Mutating a minibinder against a Kocuria single-stranded DNA-binding protein

Target, the single-stranded DNA-binding protein from Kocuria: MAGETVMHVVGRFTADPELRYTADGDAVANFTLATHERYFDKTTKEWVQSAPAFLRCSLWGRKTNAQEAERFAATFTKGCRVIAAVAMKPNAYEKDGVHIEGLRWEVQEIGPTFRFGAFQLTEQTA

Starting binder, a helical miniprotein of 88 residues: NGLFDGLEVEGGPEGAKRRIYYDWLRFLVSVLEDILNSPDPDSPANKADALELIDNAEDSLNHLIKKYGDKLARRILRVIKAIRRAVQ

Predicted structure:
């Protein structure tokens, strides 16, 4: 069954995204987001922070546009705060005959947050 | 600096839980240091970003103190509060 679980996360890059290419020339940016959320609990009238989580993510050069992954990796660096829609994907592999199961998160959409600053679109980065 | 010196985390499930919080705290402090050592640490955007990281660190430290009585977290919290005063 296809994984249809999509979630929205706010997080920060733990390091600069790593750009790689497949044999077919598709680009992928691999990275980890350190996530946290604060929400106002109306019952307690306090802001609550969720437990921290580290999400292993990939952003593909979407079907026909490898430059998307390249622009992404050139744009974002360690510590940058982003909001993303990510789809849950299985990430299973074998090591020394042992089956190891895990998860990866495939980016559907991602952008910087403007909570702490403004943004300006430029062409100089490409 | 040795802010996290003396960290002793037990093995097993409880140690793994506490380690996640300390990995998060190390990350938050790392980004905070990057901001404070940047060319313009006092800009409104950098101050706001630094204060958000400090808020997150204090929340996690308070959790460690409340749930585990974590003595290292108490020591780190005092340092984080001093940094907040300097940023404000």

The target site is a surface of strands bordered by loops. Binder helix 1 lies across target A34, H36, A51, P52 and F54, and continues past F13 and T14 to K78 and G79. Binder helix 2 faces target R12, R81 and the loop bearing F116, with its far end near R38 and Q49. Nothing here has been tested in the laboratory: structures and binding effects alike are model predictions. Each variant is built from, and compared with, the best design so far, called the incumbent. All mutations are in the binder.

1. The first variant combines I20->Y, A48->V and L53->A. I20 grazes target P52 and F54, A48 rests on target F116, and L53 lies against target R12. The mutations are expected to hurt badly, and no reliable binding pose emerges. Larger side chains may crowd positions 20 and 48, or alanine may leave a gap at 53, but the effects cannot be separated.

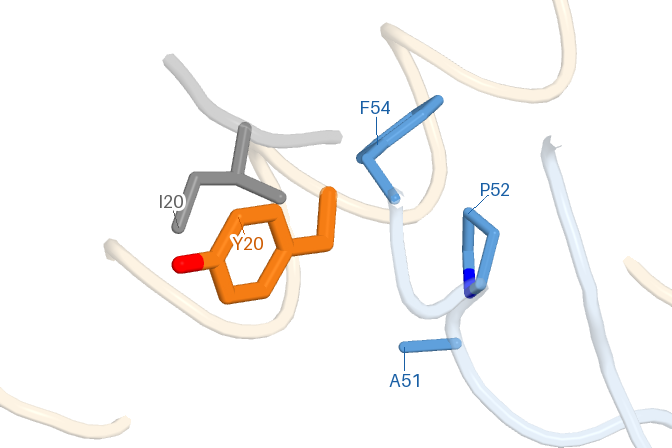
I20->Y near target A51, P52 and F54, with the old side chain in gray, the new one in orange and target residues in blue. In every panel, a dashed line is a polar contact in that particular model; some don't hold up in repeat predictions, and the text doesn't count them.

2. Next come I20->E, D34->E and A45->G. Besides I20's light contact, these concern D34's salt bridge to target K78 and A45's faint touch on target F116. The modelled interface deteriorates sharply, leaving the binder's position uncertain. A charge beside nonpolar rings could be costly, as could glycine, which tends to destabilize helices.

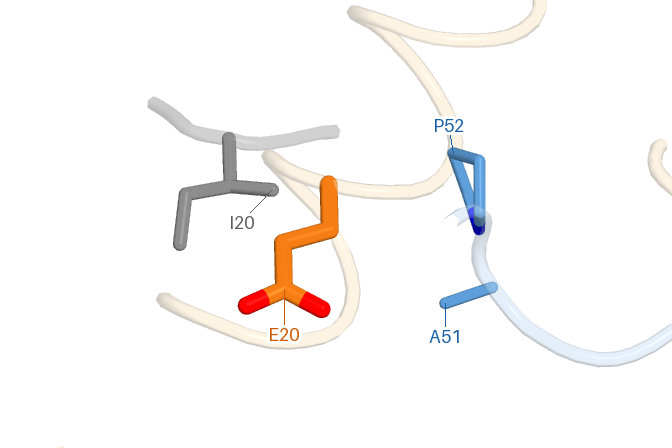
I20->E near target A51 and P52.

3. I20->Q and Y21->K change neighbors on helix 1: I20 skims target P52 and F54, while Y21 packs against target A51 and P52. This pair is expected to hurt severely, with no dependable complex predicted. Two flexible polar side chains plausibly cover this nonpolar patch less well than isoleucine and an aromatic ring.

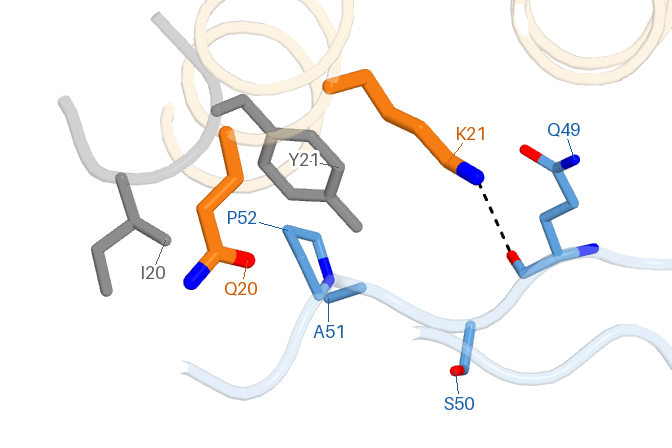
Y21->K and I20->Q near target Q49, S50, A51 and P52.

4. N56->I replaces a helix 2 residue that only brushes target H36, R38 and Q49. The modelled interface deteriorates. I56 does pack against target H36, and binder Y21 and S60 gain hydrogen bonds to target Q49, although binder D59 stops packing there. These contacts do not explain the decline, a reminder that added contacts need not make a better design.

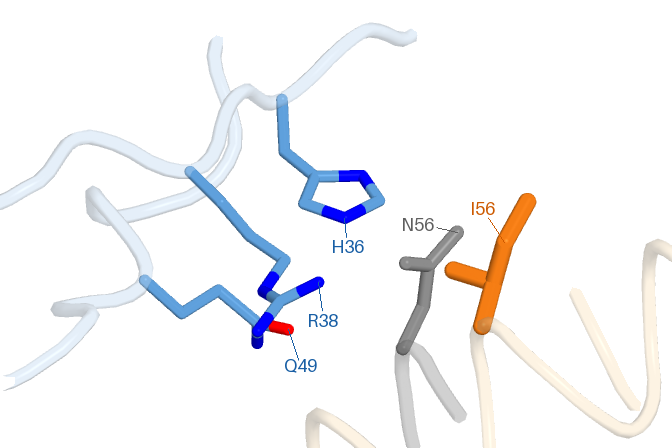
N56->I near target H36, R38 and Q49.

5. This variant carries W24->T, E52->K and N56->T. W24 covers target A34, T35, H36 and P52; E52 forms salt bridges with target R12 and R81 and touches F116; N56 is peripheral. Together they are expected to hurt greatly, and the model cannot place the binder with confidence. Losing a large ring and putting a positive charge beside arginines are both credible causes.

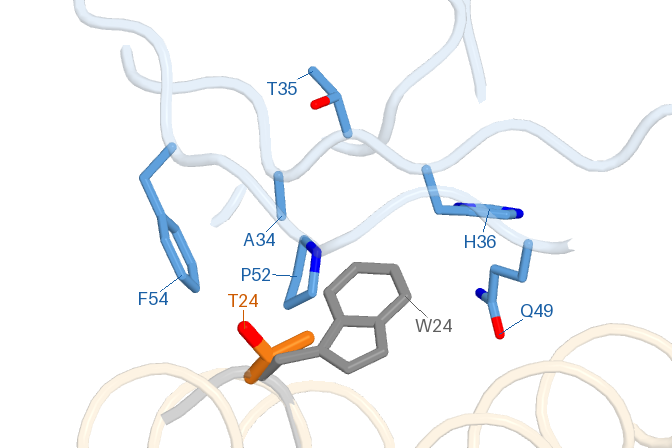
W24->T, overlaid on the incumbent's pose, near target A34, T35, H36, Q49, P52 and F54.

6. D49->E lengthens, by one methylene group, a helix 2 acid that pairs with target R12. The modelled interface improves, and the variant becomes the incumbent. E49 keeps the salt bridge and also packs against target R12 and F116, while binder E52 gains a salt bridge to target R115. The longer side chain probably supplies nonpolar contact while keeping its charge within reach of the arginine.

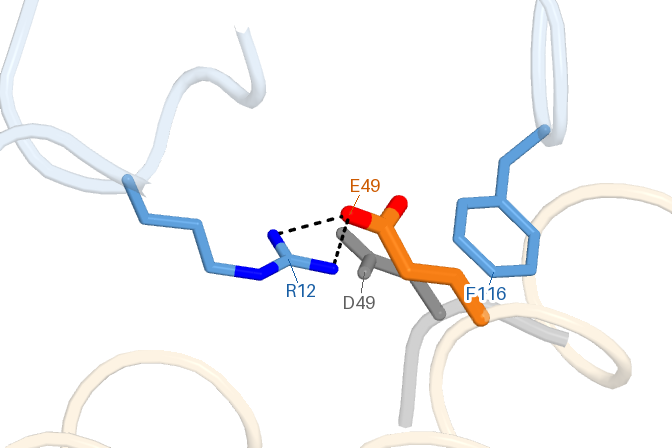
D49->E near target R12 and F116.

7. I20->T puts a smaller, more polar residue where isoleucine now rests on target P52. Predicted binding is essentially unchanged, so the incumbent stays. T20 contacts both P52 and F54 of the target. Threonine branches at the beta carbon as isoleucine does, which may let it fill much the same role.

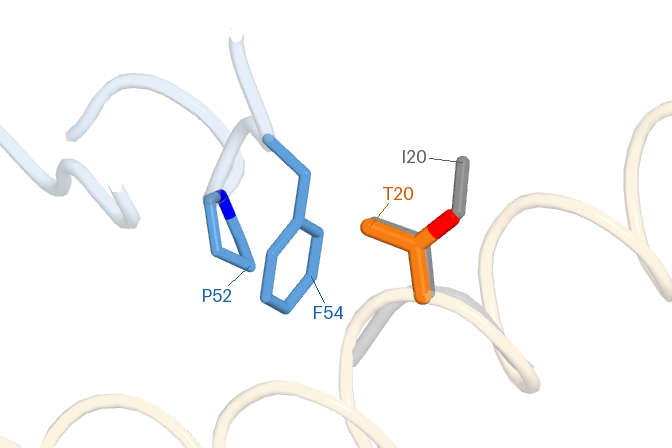
I20->T near target P52 and F54.

8. E49->R and D59->Q each remove an acid. E49 pairs with target R12 and packs on R12 and F116; D59 pairs with target R38 and also packs and hydrogen-bonds with Q49. The modelled interface deteriorates drastically, and no trustworthy pose remains. Arginine at 49 would face another arginine, making repulsion a likely contributor, though glutamine also forfeits a salt bridge.

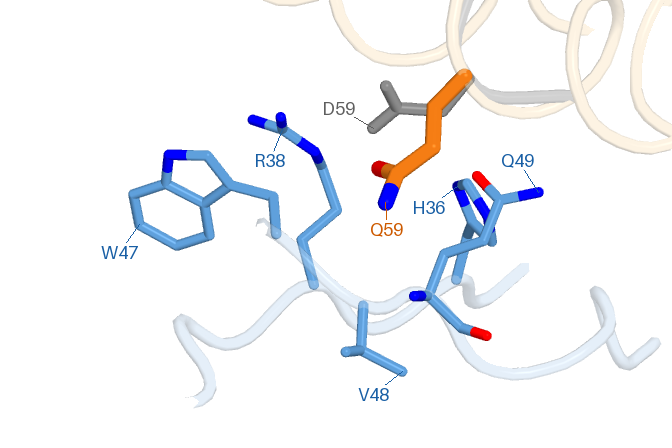
D59->Q, overlaid on the incumbent's pose, near target H36, R38, W47, V48 and Q49.

9. Y21->L, L53->P and D55->K are made together. Y21 lies on target A51 and P52, L53 lies on target R12, and D55 has no lasting target contact. The set is expected to hurt heavily, and the binding mode is unresolved. Proline is a natural suspect because it interrupts a helix's backbone hydrogen bonds, but it is not tested alone.

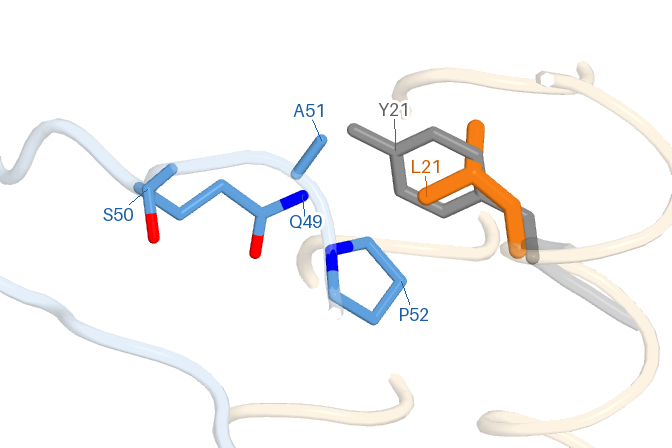
Y21->L, overlaid on the incumbent's pose, near target Q49, S50, A51 and P52.

10. W24->F is paired with A45->D. In the incumbent, W24 spans target A34, T35, H36, P52 and F54, while A45 hardly reaches target F116. The pair is expected to help, and both mutations are carried forward. F24 keeps the tryptophan's partners except T35, D45 packs against target F116, and binder N56 settles against target H36. A smaller ring may fit the strands better, or aspartate may suit the arginine-rich surroundings; neither can be credited alone.

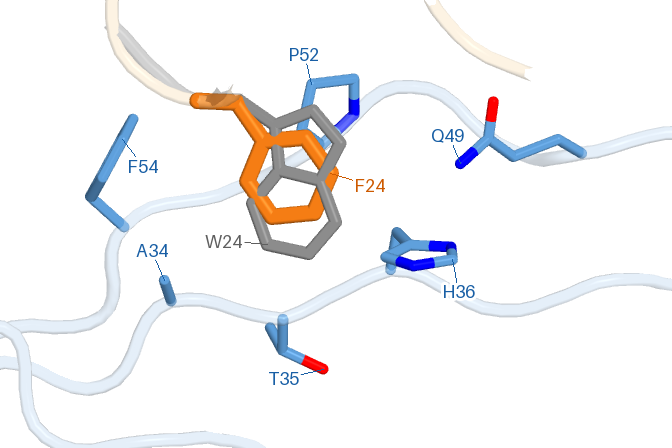
W24->F near target A34, T35, H36, Q49, P52 and F54.

11. The mutations here are E49->D, S60->I and R74->K. E49 engages target R12 and F116, S60 hydrogen-bonds to target Q49, and R74, on helix 3, makes no steady target contact. The modelled interface deteriorates markedly, without a convincing pose. The starting design docks with aspartate at 49, so that reversion seems an incomplete explanation; bulky isoleucine at 60 may contribute.

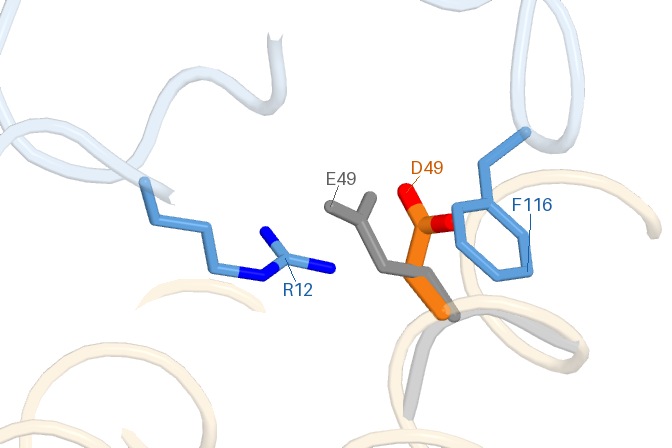
E49->D, overlaid on the incumbent's pose, near target R12 and F116.

12. I20->T returns alongside L25->A and S60->A. I20 touches target P52, L25 has no regular target partner, and S60 hydrogen-bonds to target Q49. The modelled interface improves, and all three mutations enter the incumbent. T20 contacts target P52 and F54, and binder F27 now reaches target K78. Neither alanine holds a target contact, so the serine's hydrogen bonds appear dispensable. Since I20->T alone was neutral, the gain may come from the alanines, perhaps through the binder's own fold, or from the combination.

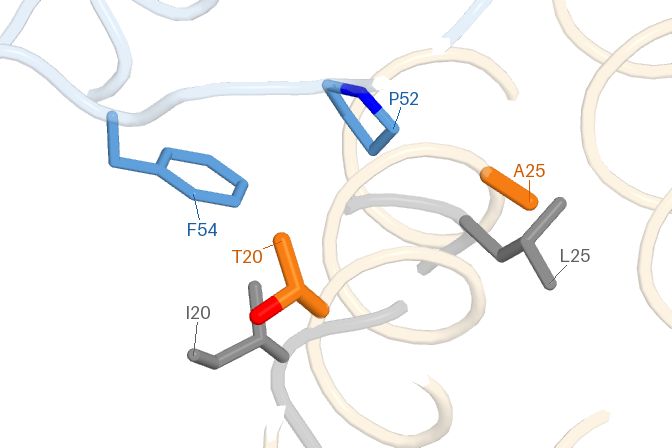
I20->T and L25->A, shown with target P52 and F54.

13. Y21->W accompanies two reversions, D45->A and E49->D. Y21 sits on target A51 and P52, D45 on target F116, and E49 engages target R12 and F116. The combination is expected to hurt. W21 extends to target Q49 and S50, but A45 scarcely meets F116. D49 keeps its salt bridge and F116 contact but no longer packs on R12. Binder E52 gains packing on target R81 while losing its bridge to R115; binder T20 loses target P52, and binder F27 loses target K78. These losses may outweigh the larger ring's reach.

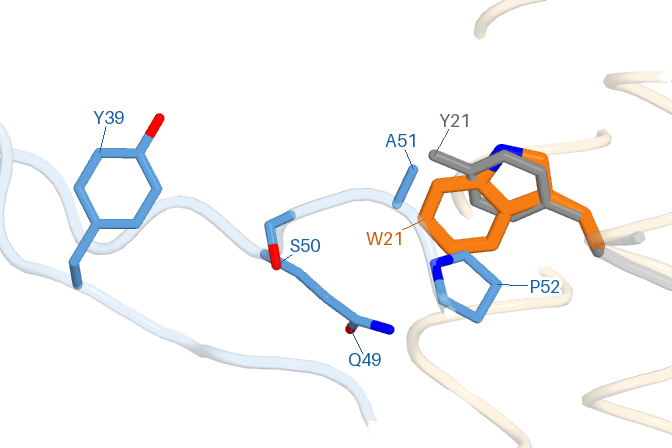
Y21->W near target Y39, Q49, S50, A51 and P52.

14. T20->S, F27->Q and E49->I affect both interface helices. T20 meets target P52 and F54; F27 lies among target R12, F13, T14, A34 and K78; E49 engages target R12 and F116. The modelled interface deteriorates steeply, and no pose can be trusted. Removing both a central ring and a salt bridge probably matters more than trimming threonine.

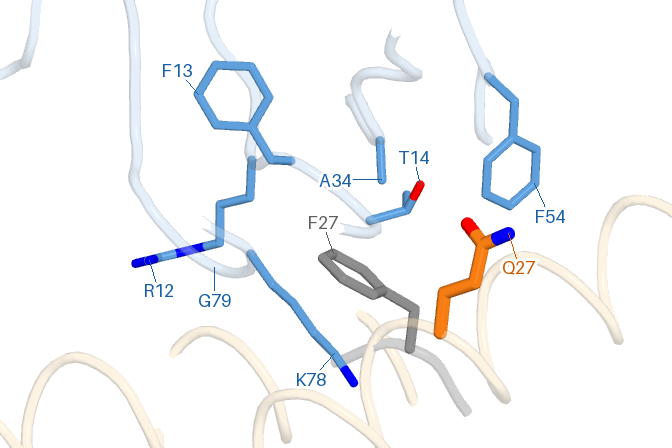
F27->Q near target R12, F13, T14, A34, F54, K78 and G79.

15. F27->Q is now combined with D59->Q and H63->F. F27 has the broad contacts just described, whereas neither D59 nor H63 steadily touches the target in this incumbent. These mutations are expected to hurt a great deal, with the docking again uncertain. Because only F27 is in steady contact, loss of its ring is the likeliest cause, though that remains an inference.

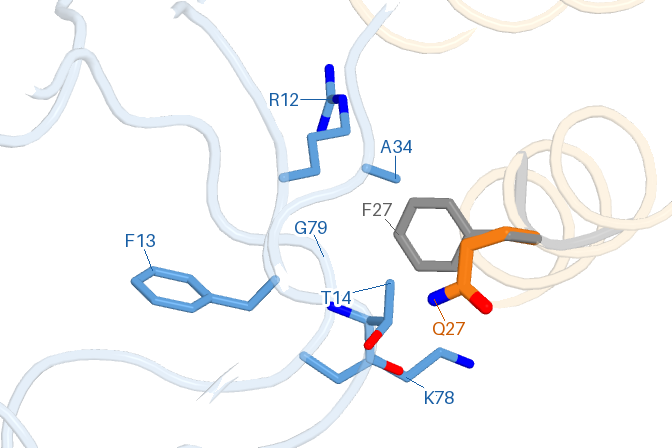
F27->Q, overlaid on the incumbent's pose, near target R12, F13, T14, A34, K78 and G79.

16. This variant makes F24->Y, D45->E and E49->L. F24 covers target A34, H36, P52 and F54, D45 touches target F116, and E49 engages target R12 and F116. The modelled interface deteriorates substantially. Y24 gains a hydrogen bond to target H36 but loses F54. E45 has no steady partner, and L49 only grazes target F116, with no bridge to R12. Binder A48 also loses target F116, and binder E52 loses target R115. Helix 2's loosened hold probably outweighs the new hydrogen bond.

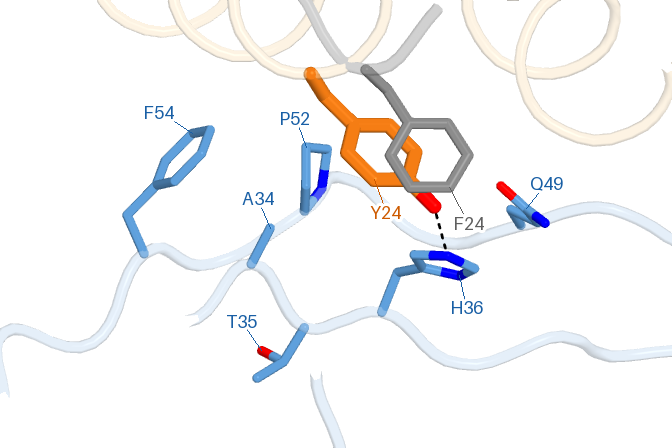
F24->Y near target A34, T35, H36, Q49, P52 and F54.

17. D45->W places a large aromatic side chain where aspartate contacts target F116. The modelled interface is about as good as before, and the incumbent is retained. W45 spreads over target R115, F116 and G117, but binder E52 loses its salt bridge to R115. Added packing and lost charge pairing may roughly cancel.

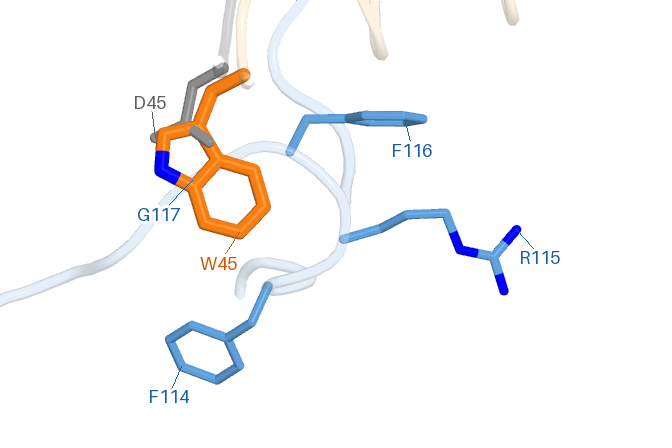
D45->W near target F114, R115, F116 and G117.

18. E52->K reverses the charge of a residue that bridges target R12, R81 and R115 and rests on F116. On its own, this mutation is expected to hurt severely. K52 keeps only the F116 contact, and the binder's pose shifts. The target's arginine cluster very likely needs a negative partner here and repels lysine, which would also help explain variant 5.

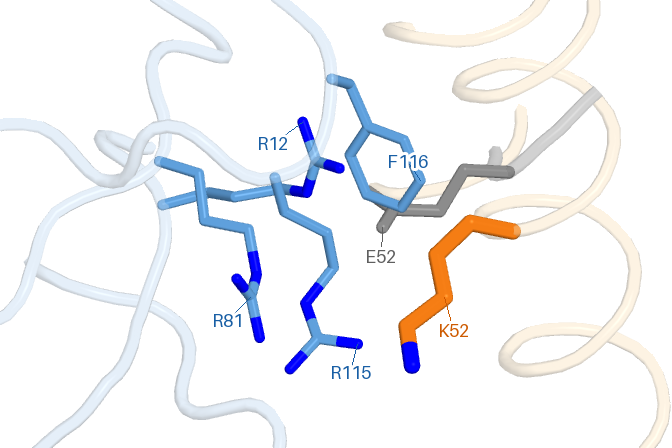
E52->K near target R12, R81, R115 and F116.

19. S30->D introduces an acid where serine hydrogen-bonds to target K78. It is expected to make little difference, and is not adopted. D30 forms a salt bridge with the lysine, but binder D34 loses its own. The acids seem to trade a single partner, leaving no net gain.

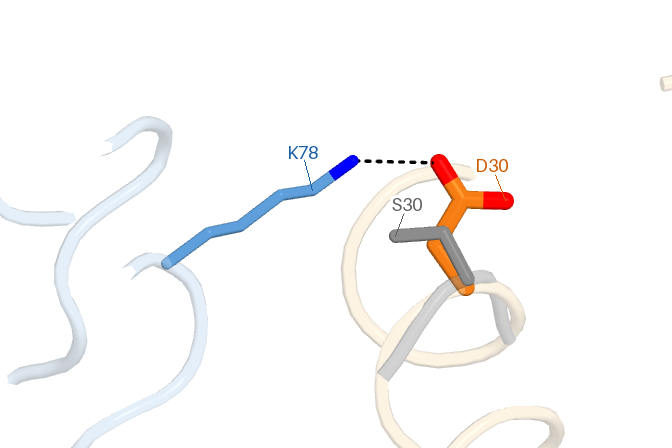
S30->D near target K78.

The best design overall is variant 12, which carries I20->T, W24->F, L25->A, A45->D, D49->E and S60->A. Its modelled interface is confidently predicted and greatly improved over the start.

Final binder: NGLFDGLEVEGGPEGAKRRTYYDFARFLVSVLEDILNSPDPDSPDNKAEALELIDNAEDALNHLIKKYGDKLARRILRVIKAIRRAVQ

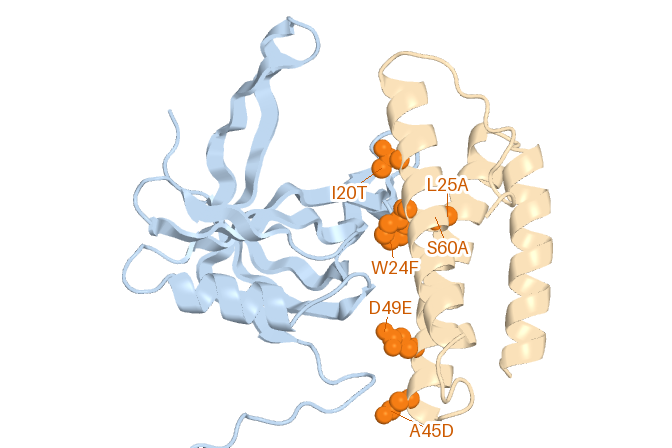
The final complex, with the target in pale blue, the binder in pale orange and side chains that differ from the start as orange spheres.

Against this target, the predictions favor an acidic helix 2 facing the arginines. The clearest evidence is at binder position 52, where glutamate pairs with target R12, R81 and R115, and at 49, where glutamate outperforms aspartate and combines a salt bridge to R12 with packing on F116. Binder A48 and L53 complete this face. Position 45 is more permissive, accepting aspartate or tryptophan beside target F116.

On helix 1, the predictions favor aromatic rings lying on the strands: binder Y21 on target A51 and P52, F24 between target A34, H36, P52 and F54, and F27 beside target R12, F13 and T14. These preferences rest on combined mutations and are less certain. Position 20 accepts isoleucine or threonine, while binder D23 and V31 add packing on target F54 and G79, respectively. One acid, at binder position 30 or 34, appears sufficient for target K78.

The predictions argue most firmly against a positive charge at binder position 52. More tentatively, they discourage removing the acid at 49, replacing the aromatic rings with polar side chains, and putting proline within helix 2. Extra contacts need not help, particularly when they displace an existing salt bridge.